# Designing a minibinder for a Methanolobus tail protein

Target, the tail protein from Methanolobus sp.: MAATSFFGDTLDVVYKIGAVLLTVGILKGVEIRAEWEHIELHGQETVFMEDVARRKVRVSVKAKFAKFHPNVFGKILGTETADTDIDGAAKVGYTRATITDSNVEPLFTLQGTLVGKNLETYIGKVTNVYWENAPFLAPEGEYPTPDLSGYGDKMYLEYKTV

Starting binder: SKKEKLAELQAEIEKMSKIIDFSDLENPKPYEYDSDIPKVIYEVNDKMVILGEGKTADEIIKSLEKKKKENKGNKYVKKLIDLLIKLVKFLFDN

Predicted starting complex, target first:
Amino acid sequence: MAATSFFGDTLDVVYKIGAVLLTVGILKGVEIRAEWEHIELHGQETVFMEDVARRKVRVSVKAKFAKFHPNVFGKILGTETADTDIDGAAKVGYTRATITDSNVEPLFTLQGTLVGKNLETYIGKVTNVYWENAPFLAPEGEYPTPDLSGYGDKMYLEYKTV
Amino acid sequence: SKKEKLAELQAEIEKMSKIIDFSDLENPKPYEYDSDIPKVIYEVNDKMVILGEGKTADEIIKSLEKKKKENKGNKYVKKLIDLLIKLVKFLFDN
């Protein structure tokens, strides 16, 4: 298993629709760890030729601090007006987000400046991020939340070549 | 349903964002990753055009209305910004 880590002082959490981004939060003190497996490939032209390929890429994210705009996650999760209690009693002025097997979790992009082990810098992007511990359970997302862990499917590292 | 209405709005915004290139209308800025003020951004490569921003839904909407006025006479910009105002109301109102 190969792995490398990148560190970001501040990353944006964004909700992306085509070329339009809506920033919904910010992460601070971020570590992004990329892991992959190597698979040996044998060439069909010669019995003795070997190549190495990368597969099973996994991106994990840890942040020391997270702040999210209030109500965004509730709306993305598919909130509804709660006009009755789950026991049938009348309610007024409530909004319900239901966590169940049928809910589809929203996916986010993280974007920001990342620094590698040798102090090299990149514009880093991690796509399709979901959270292991509960940032979508903080309805007042402008308040600080505890340490945050999440996972994404890809990492992009960009740097100027000119 | 609210999920279906949001999905329809997102699809329309995505379609319009492919028609409009804001880099033809404004000089994009380098993307800055150090603000906790919510923003609506048109991203071009690693640069951005800020379409609206604010700490509240109302502030973001006022900022988007200002951007719309600055682009008077461009029907595609007007339509996209109206869609984005709907999105902000849908996502940020409690």

All structures and binding effects described here are predictions, not measurements.

## Variant 1

Would swapping binder Ile37 to Val and Tyr42 to Phe be expected to raise or lower binding?

Result: Raise it, most likely; this becomes the parent sequence. Loop residue 37 still grazes target Thr23, and strand residue 42 still rests on target Ala19. Losing the hydroxyl may suit that nonpolar neighbor, but neither swap is tested alone. Elsewhere, binder Lys2 gains hydrogen bonds to the backbone of target Lys75 and Gly78.

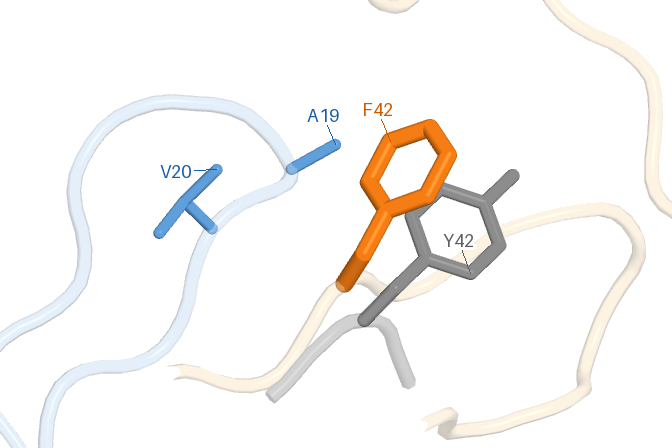
Tyr42 to Phe, with the old side chain gray, the new one orange, and target Ala19 and Val20 blue. Dashes in these pictures mark polar contacts in a single prediction; only those that persist from model to model count as bonds in the text.

## Variant 2

What is the verdict on Glu14 to Arg and Phe42 to Tyr?

Result: Detrimental, by prediction. In the first helix, residue 14 shifts from target Gly18 to Ile17. Tyr42 lies against target Ala19 and Val20, where its hydroxyl may be unwelcome.

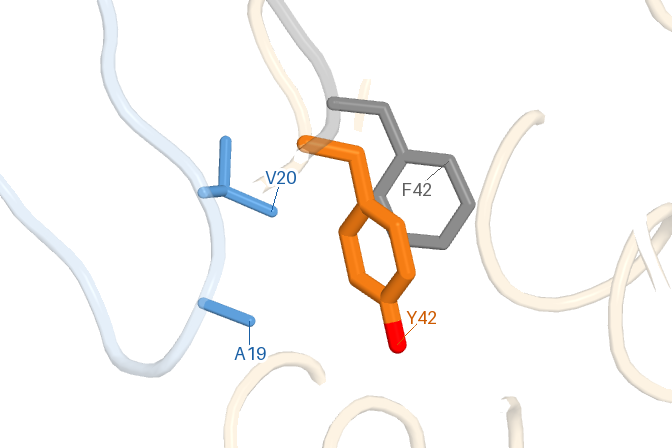
Phe42 to Tyr beside target Ala19 and Val20.

## Variant 3

Are Tyr31 to Asp, Tyr33 to Glu, Lys39 to Gly and Phe92 to Asn predicted to strengthen or weaken binding?

Result: Predicted to weaken it greatly, with no reliable placement of the binder. The parent's Tyr31 hydrogen-bonds to target Asp12, Tyr33 covers target Gln111 and Ile123, and Phe92 meets target Leu22 and His69. Removing these rings plausibly strips away important contacts.

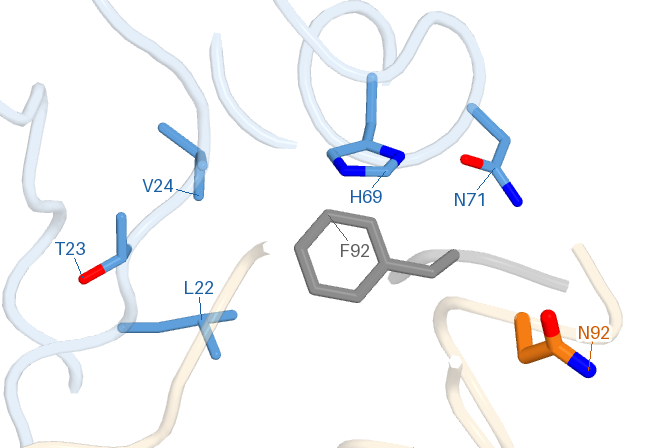
Phe92 to Asn near target Leu22, His69 and Asn71.

## Variant 4

Should Ser17 to Ala and Glu43 to Ser raise or lower modelled binding?

Result: Lower it, most likely. Strand residue 43 keeps its backbone hydrogen bond with target Ala19 but loses its salt bridge to target Lys16, a plausible cost. Binder residue 17 only skims the target either way.

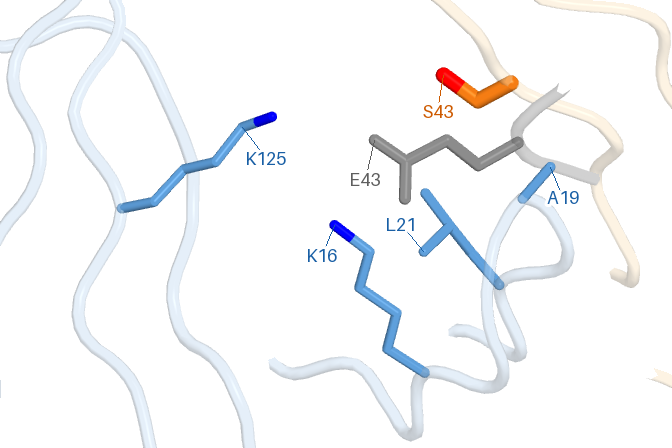
Glu43 to Ser among target Lys16, Ala19, Leu21 and Lys125.

## Variant 5

How do Lys39 to Tyr and Asp93 to His fare?

Result: They are computed to be detrimental. The binder shifts, and residue 39 loses its backbone pairing with target Thr23. His93 now leans on target Lys75, apparently too little compensation.

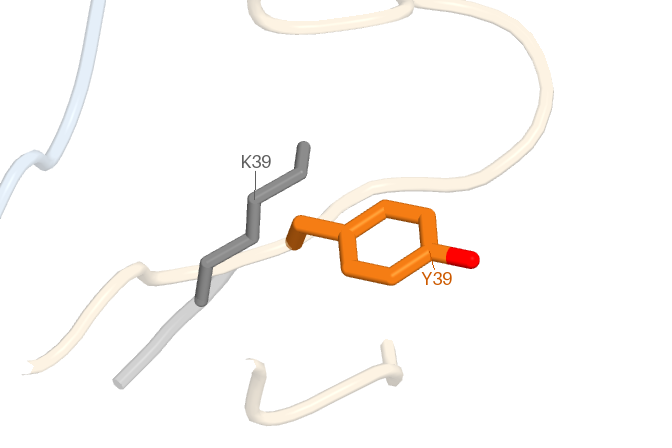
Lys39 to Tyr, with the old binder laid onto the new pose.

## Variant 6

Do Glu4 to Lys, Ser35 to Asp, Val37 to Ile and Met48 to Ile strengthen or weaken predicted binding?

Result: They are predicted to weaken it. Loop residue 35 loses its hydrogen bond to target Asp12, which may repel the new carboxylate. Residue 48, on the second strand, loses its packing against target Leu21. Contacts at binder positions 4 and 37 are unchanged.

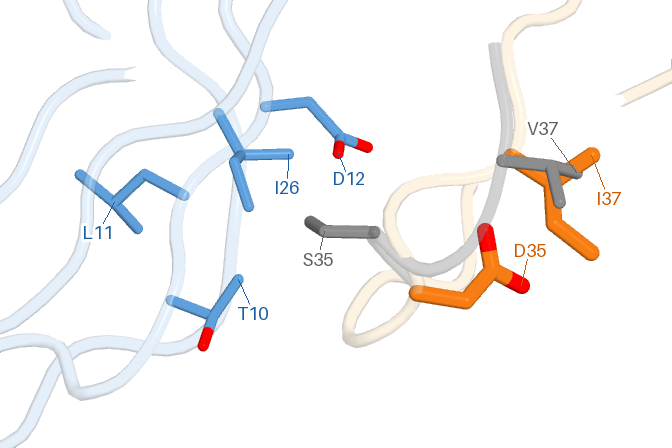
Ser35 to Asp and Val37 to Ile near target Thr10, Asp12 and Ile26.

## Variant 7

Would Gln10 to Lys, Tyr31 to Asp, Phe42 to Leu and Ala57 to Pro raise or lower expected binding?

Result: Lower it sharply, most likely, and no trustworthy complex emerges. Asp31 puts an acid where tyrosine bonded to target Asp12, while Pro57 could disrupt the binder's second helix. Packing against target Ile17 and Ala19, previously supplied by Gln10 and Phe42, may suffer too.

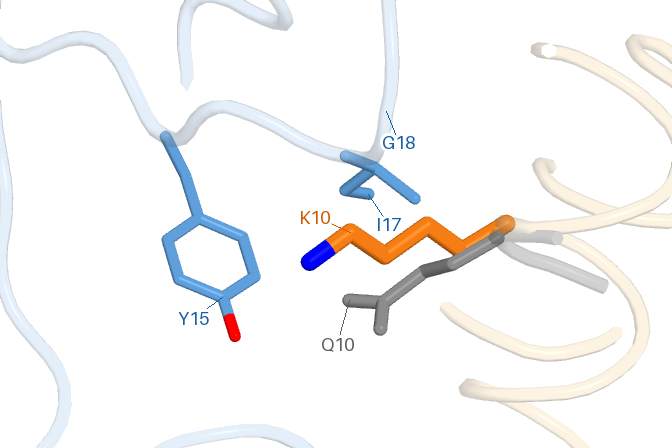
Gln10 to Lys beside target Tyr15, Ile17 and Gly18.

## Variant 8

What is the verdict on Lys39 to Arg and Phe42 to Tyr?

Result: Predicted to be detrimental. Both strand residues keep their contacts, with target Thr23 and Ala19 respectively, so these do not explain the decline. Tyr42 is shared with variant 2, which hints at a preference for phenylalanine.

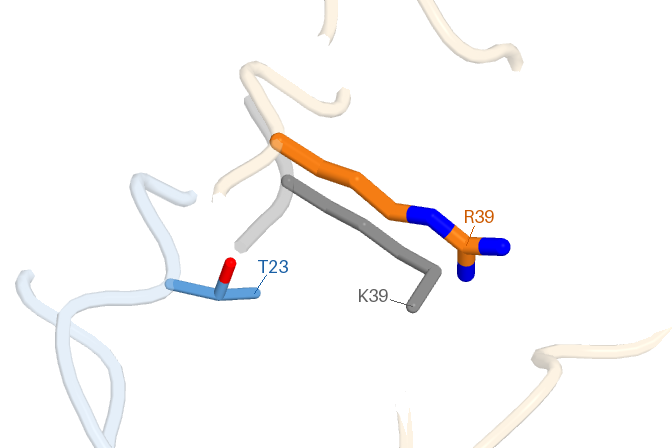
Lys39 to Arg beside target Thr23.

## Variant 9

Are Glu14 to Lys and Val40 to Ile predicted to strengthen or weaken binding?

Result: Neither; predicted binding stays about the same, and the parent sequence is kept. Lys14 moves onto target Ile17, while Ile40 sits more loosely against target Leu22. Binder Lys2 loses the hydrogen bonds gained in variant 1, suggesting they are dispensable.

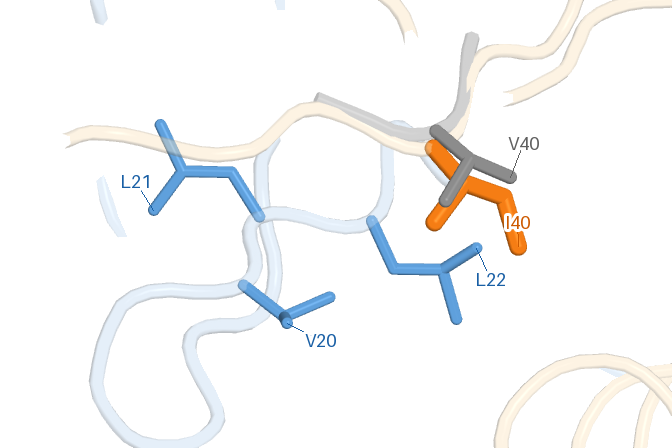
Val40 to Ile along target Val20, Leu21 and Leu22.

## Variant 10

Should Lys2 to Glu, Pro38 to Ser, Phe92 to His and Asp93 to Arg raise or lower modelled binding?

Result: Lower it substantially, most likely. In the third helix, residue 92 trades target Leu22 and His69 for target Val72. Arg93 brings positive charge close to target Lys75, possibly causing repulsion, and Glu2 lacks the lysine's hydrogen bonds.

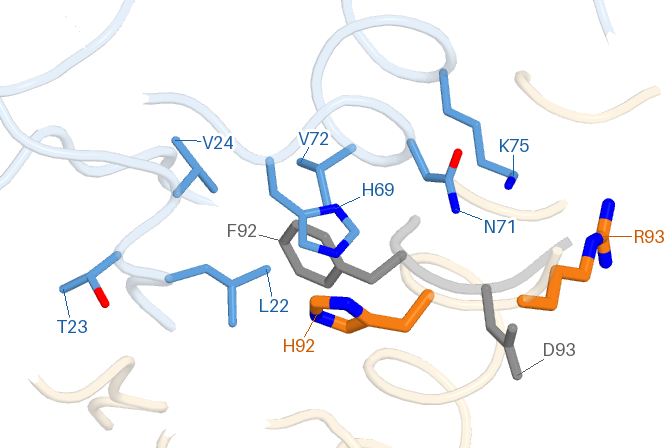
Phe92 to His and Asp93 to Arg near target Leu22, His69, Val72 and Lys75.

## Variant 11

How do Ile41 to Leu and Leu91 to Met fare?

Result: They are computed to be highly detrimental. Leu41 still pairs with and packs against target Leu21. Met91 exchanges a backbone hydrogen bond to target Asn71 for contact with target Leu22 and Ile76. These changes hardly explain so large a drop, though beta-branched isoleucine may support the strand better than leucine.

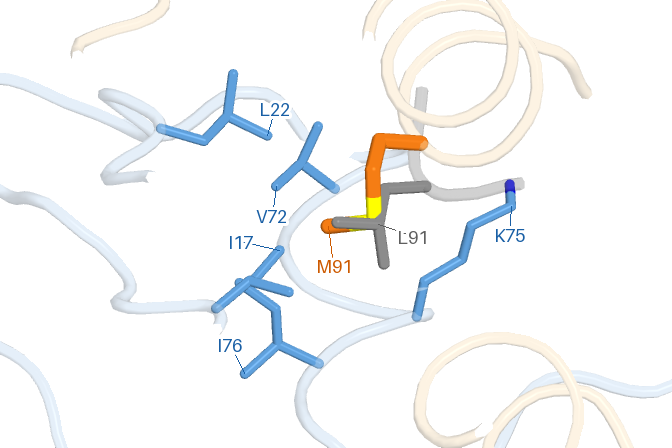
Leu91 to Met among target Leu22, Val72, Lys75 and Ile76.

## Variant 12

Do Lys2 to Gln, Asp34 to Arg, Lys39 to Phe and Phe90 to Glu strengthen or weaken predicted binding?

Result: They are predicted to weaken it severely, leaving the binder's position uncertain. Phe39 may disturb pairing with target Thr23, echoing the aromatic swap in variant 5. Binder Asp34 and Phe90 had only glancing target contacts.

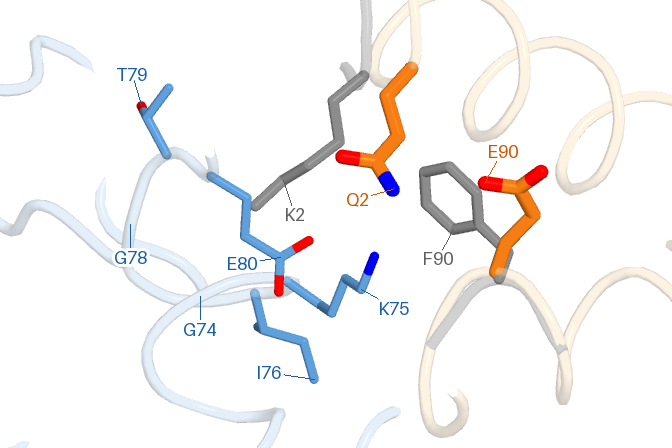
Lys2 to Gln and Phe90 to Glu near target Gly74, Lys75 and Gly78, with the variant laid onto the parent's pose.

## Variant 13

Would Glu26 to Lys, Asp34 to His, Phe92 to Arg and Asp93 to Gly raise or lower expected binding?

Result: Raise it, most likely; this becomes the parent sequence. His34 settles against target Thr10 and makes a backbone hydrogen bond to target Asp12, perhaps helped by removing an acid beside an acid. Gly93 bonds backbone to backbone with target Thr81, which glycine's flexibility may allow. Arg92 gives up the phenylalanine's packing, and Lys26 makes no lasting contact. No single swap can be credited.

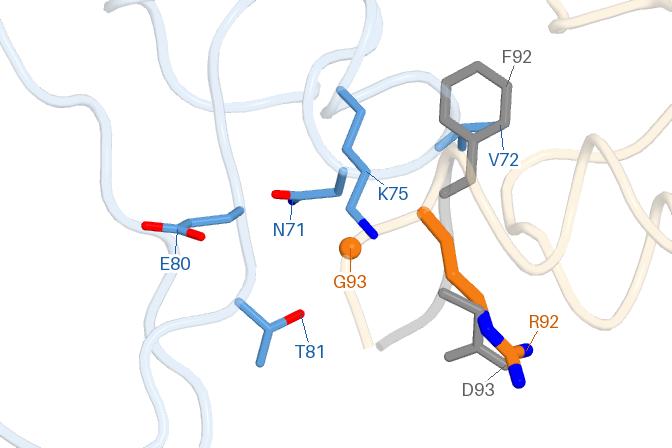
Phe92 to Arg and Asp93 to Gly near target Asn71, Val72 and Thr81, with the old binder laid onto the new pose.

## Variant 14

What is the verdict on Tyr33 to Leu, Lys39 to His, Val40 to Asn and Asn94 to Leu?

Result: Strongly detrimental, by prediction, with no dependable bound structure. Leu33 lacks the ring that covered target Gln111, Gly112 and Ile123, and polar Asn40 probably suits target Leu22 poorly. The terminal hydrogen bond to target Thr81 is also at risk.

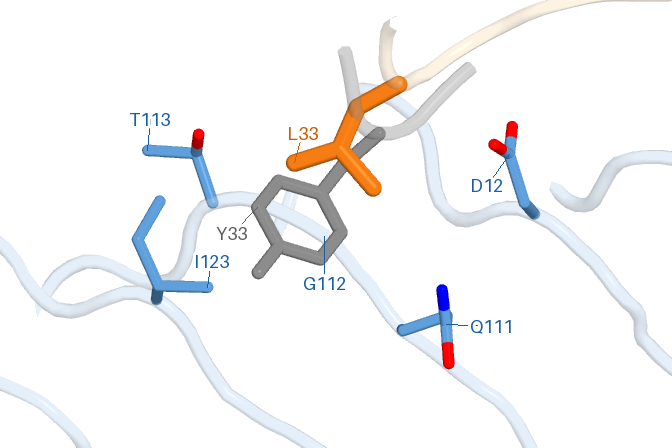
Tyr33 to Leu beside target Gln111, Gly112 and Ile123.

## Variant 15

Are Gln10 to Glu, Ile13 to Val, Val40 to Thr and Ile41 to Leu predicted to strengthen or weaken binding?

Result: Predicted to weaken it greatly. All four keep their packing partners, but residue 10 loses its hydrogen bond to target Tyr15, and binder Pro38 leaves target Val72 and Phe73. Thr40 puts a hydroxyl near target Leu22, and Leu41 is again a suspect, as in variant 11.

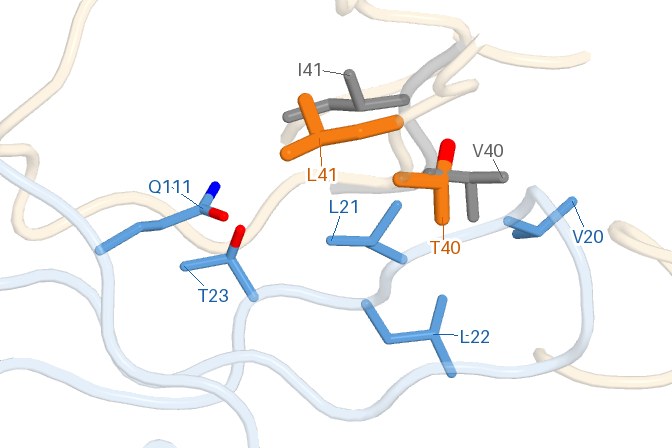
Ile41 to Leu and Val40 to Thr along target Val20, Leu21, Leu22 and Thr23.

## Variant 16

Should Ile13 to Tyr, Ser17 to Ile, Glu32 to Asn and Tyr33 to Met raise or lower modelled binding?

Result: Lower it steeply, most likely, with no credible docking. Bulkier residues at binder positions 13 and 17 may crowd target Ile17, Ala19 and Val20. The variant also lacks Ser17's hydroxyl, which bonded to the backbone of target Ala19, and Tyr33's ring.

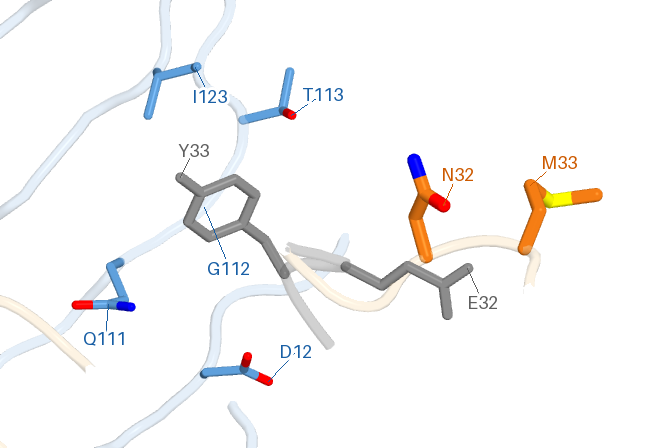
Tyr33 to Met and Glu32 to Asn near target Gln111, Gly112 and Ile123, with the variant laid onto the parent's pose.

## What the target wants from a binder

Variant 13 is the best design and is predicted to bind far better than the start. It carries Glu26 to Lys, Asp34 to His, Ile37 to Val, Tyr42 to Phe, Phe92 to Arg and Asp93 to Gly.

Final binder: SKKEKLAELQAEIEKMSKIIDFSDLKNPKPYEYHSDVPKVIFEVNDKMVILGEGKTADEIIKSLEKKKKENKGNKYVKKLIDLLIKLVKFLRGN

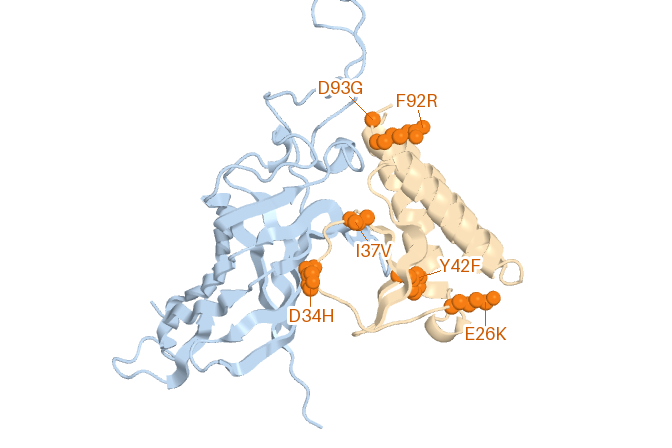
The final complex, with the target pale blue, the binder pale orange, and side chains that differ from the start as orange spheres.

The predictions favor a binder strand, residues 39 to 43, paired with the target backbone from Ala19 to Thr23. It does best with Lys39, nonpolar beta-branched residues at 40 and 41, Phe42, and Glu43 within reach of target Lys16 or Lys125.

Around that strand, they favor binder Gln10 and Ser17 for hydrogen bonding, and Ile13, Leu87 and Leu91 for hydrophobic packing. The binder's loop does best with Tyr31 and His34 by target Asp12 and Tyr33 over target Ile123, and its tail with Gly93 by target Thr81.

Because the swaps came in groups, each preference is an inference. The predictions argue against acids near target Asp12, added positive charge beside target Lys75, aromatic residues or glycine at binder position 39, polar residues at 40, leucine at 41, and losing the ring at 33.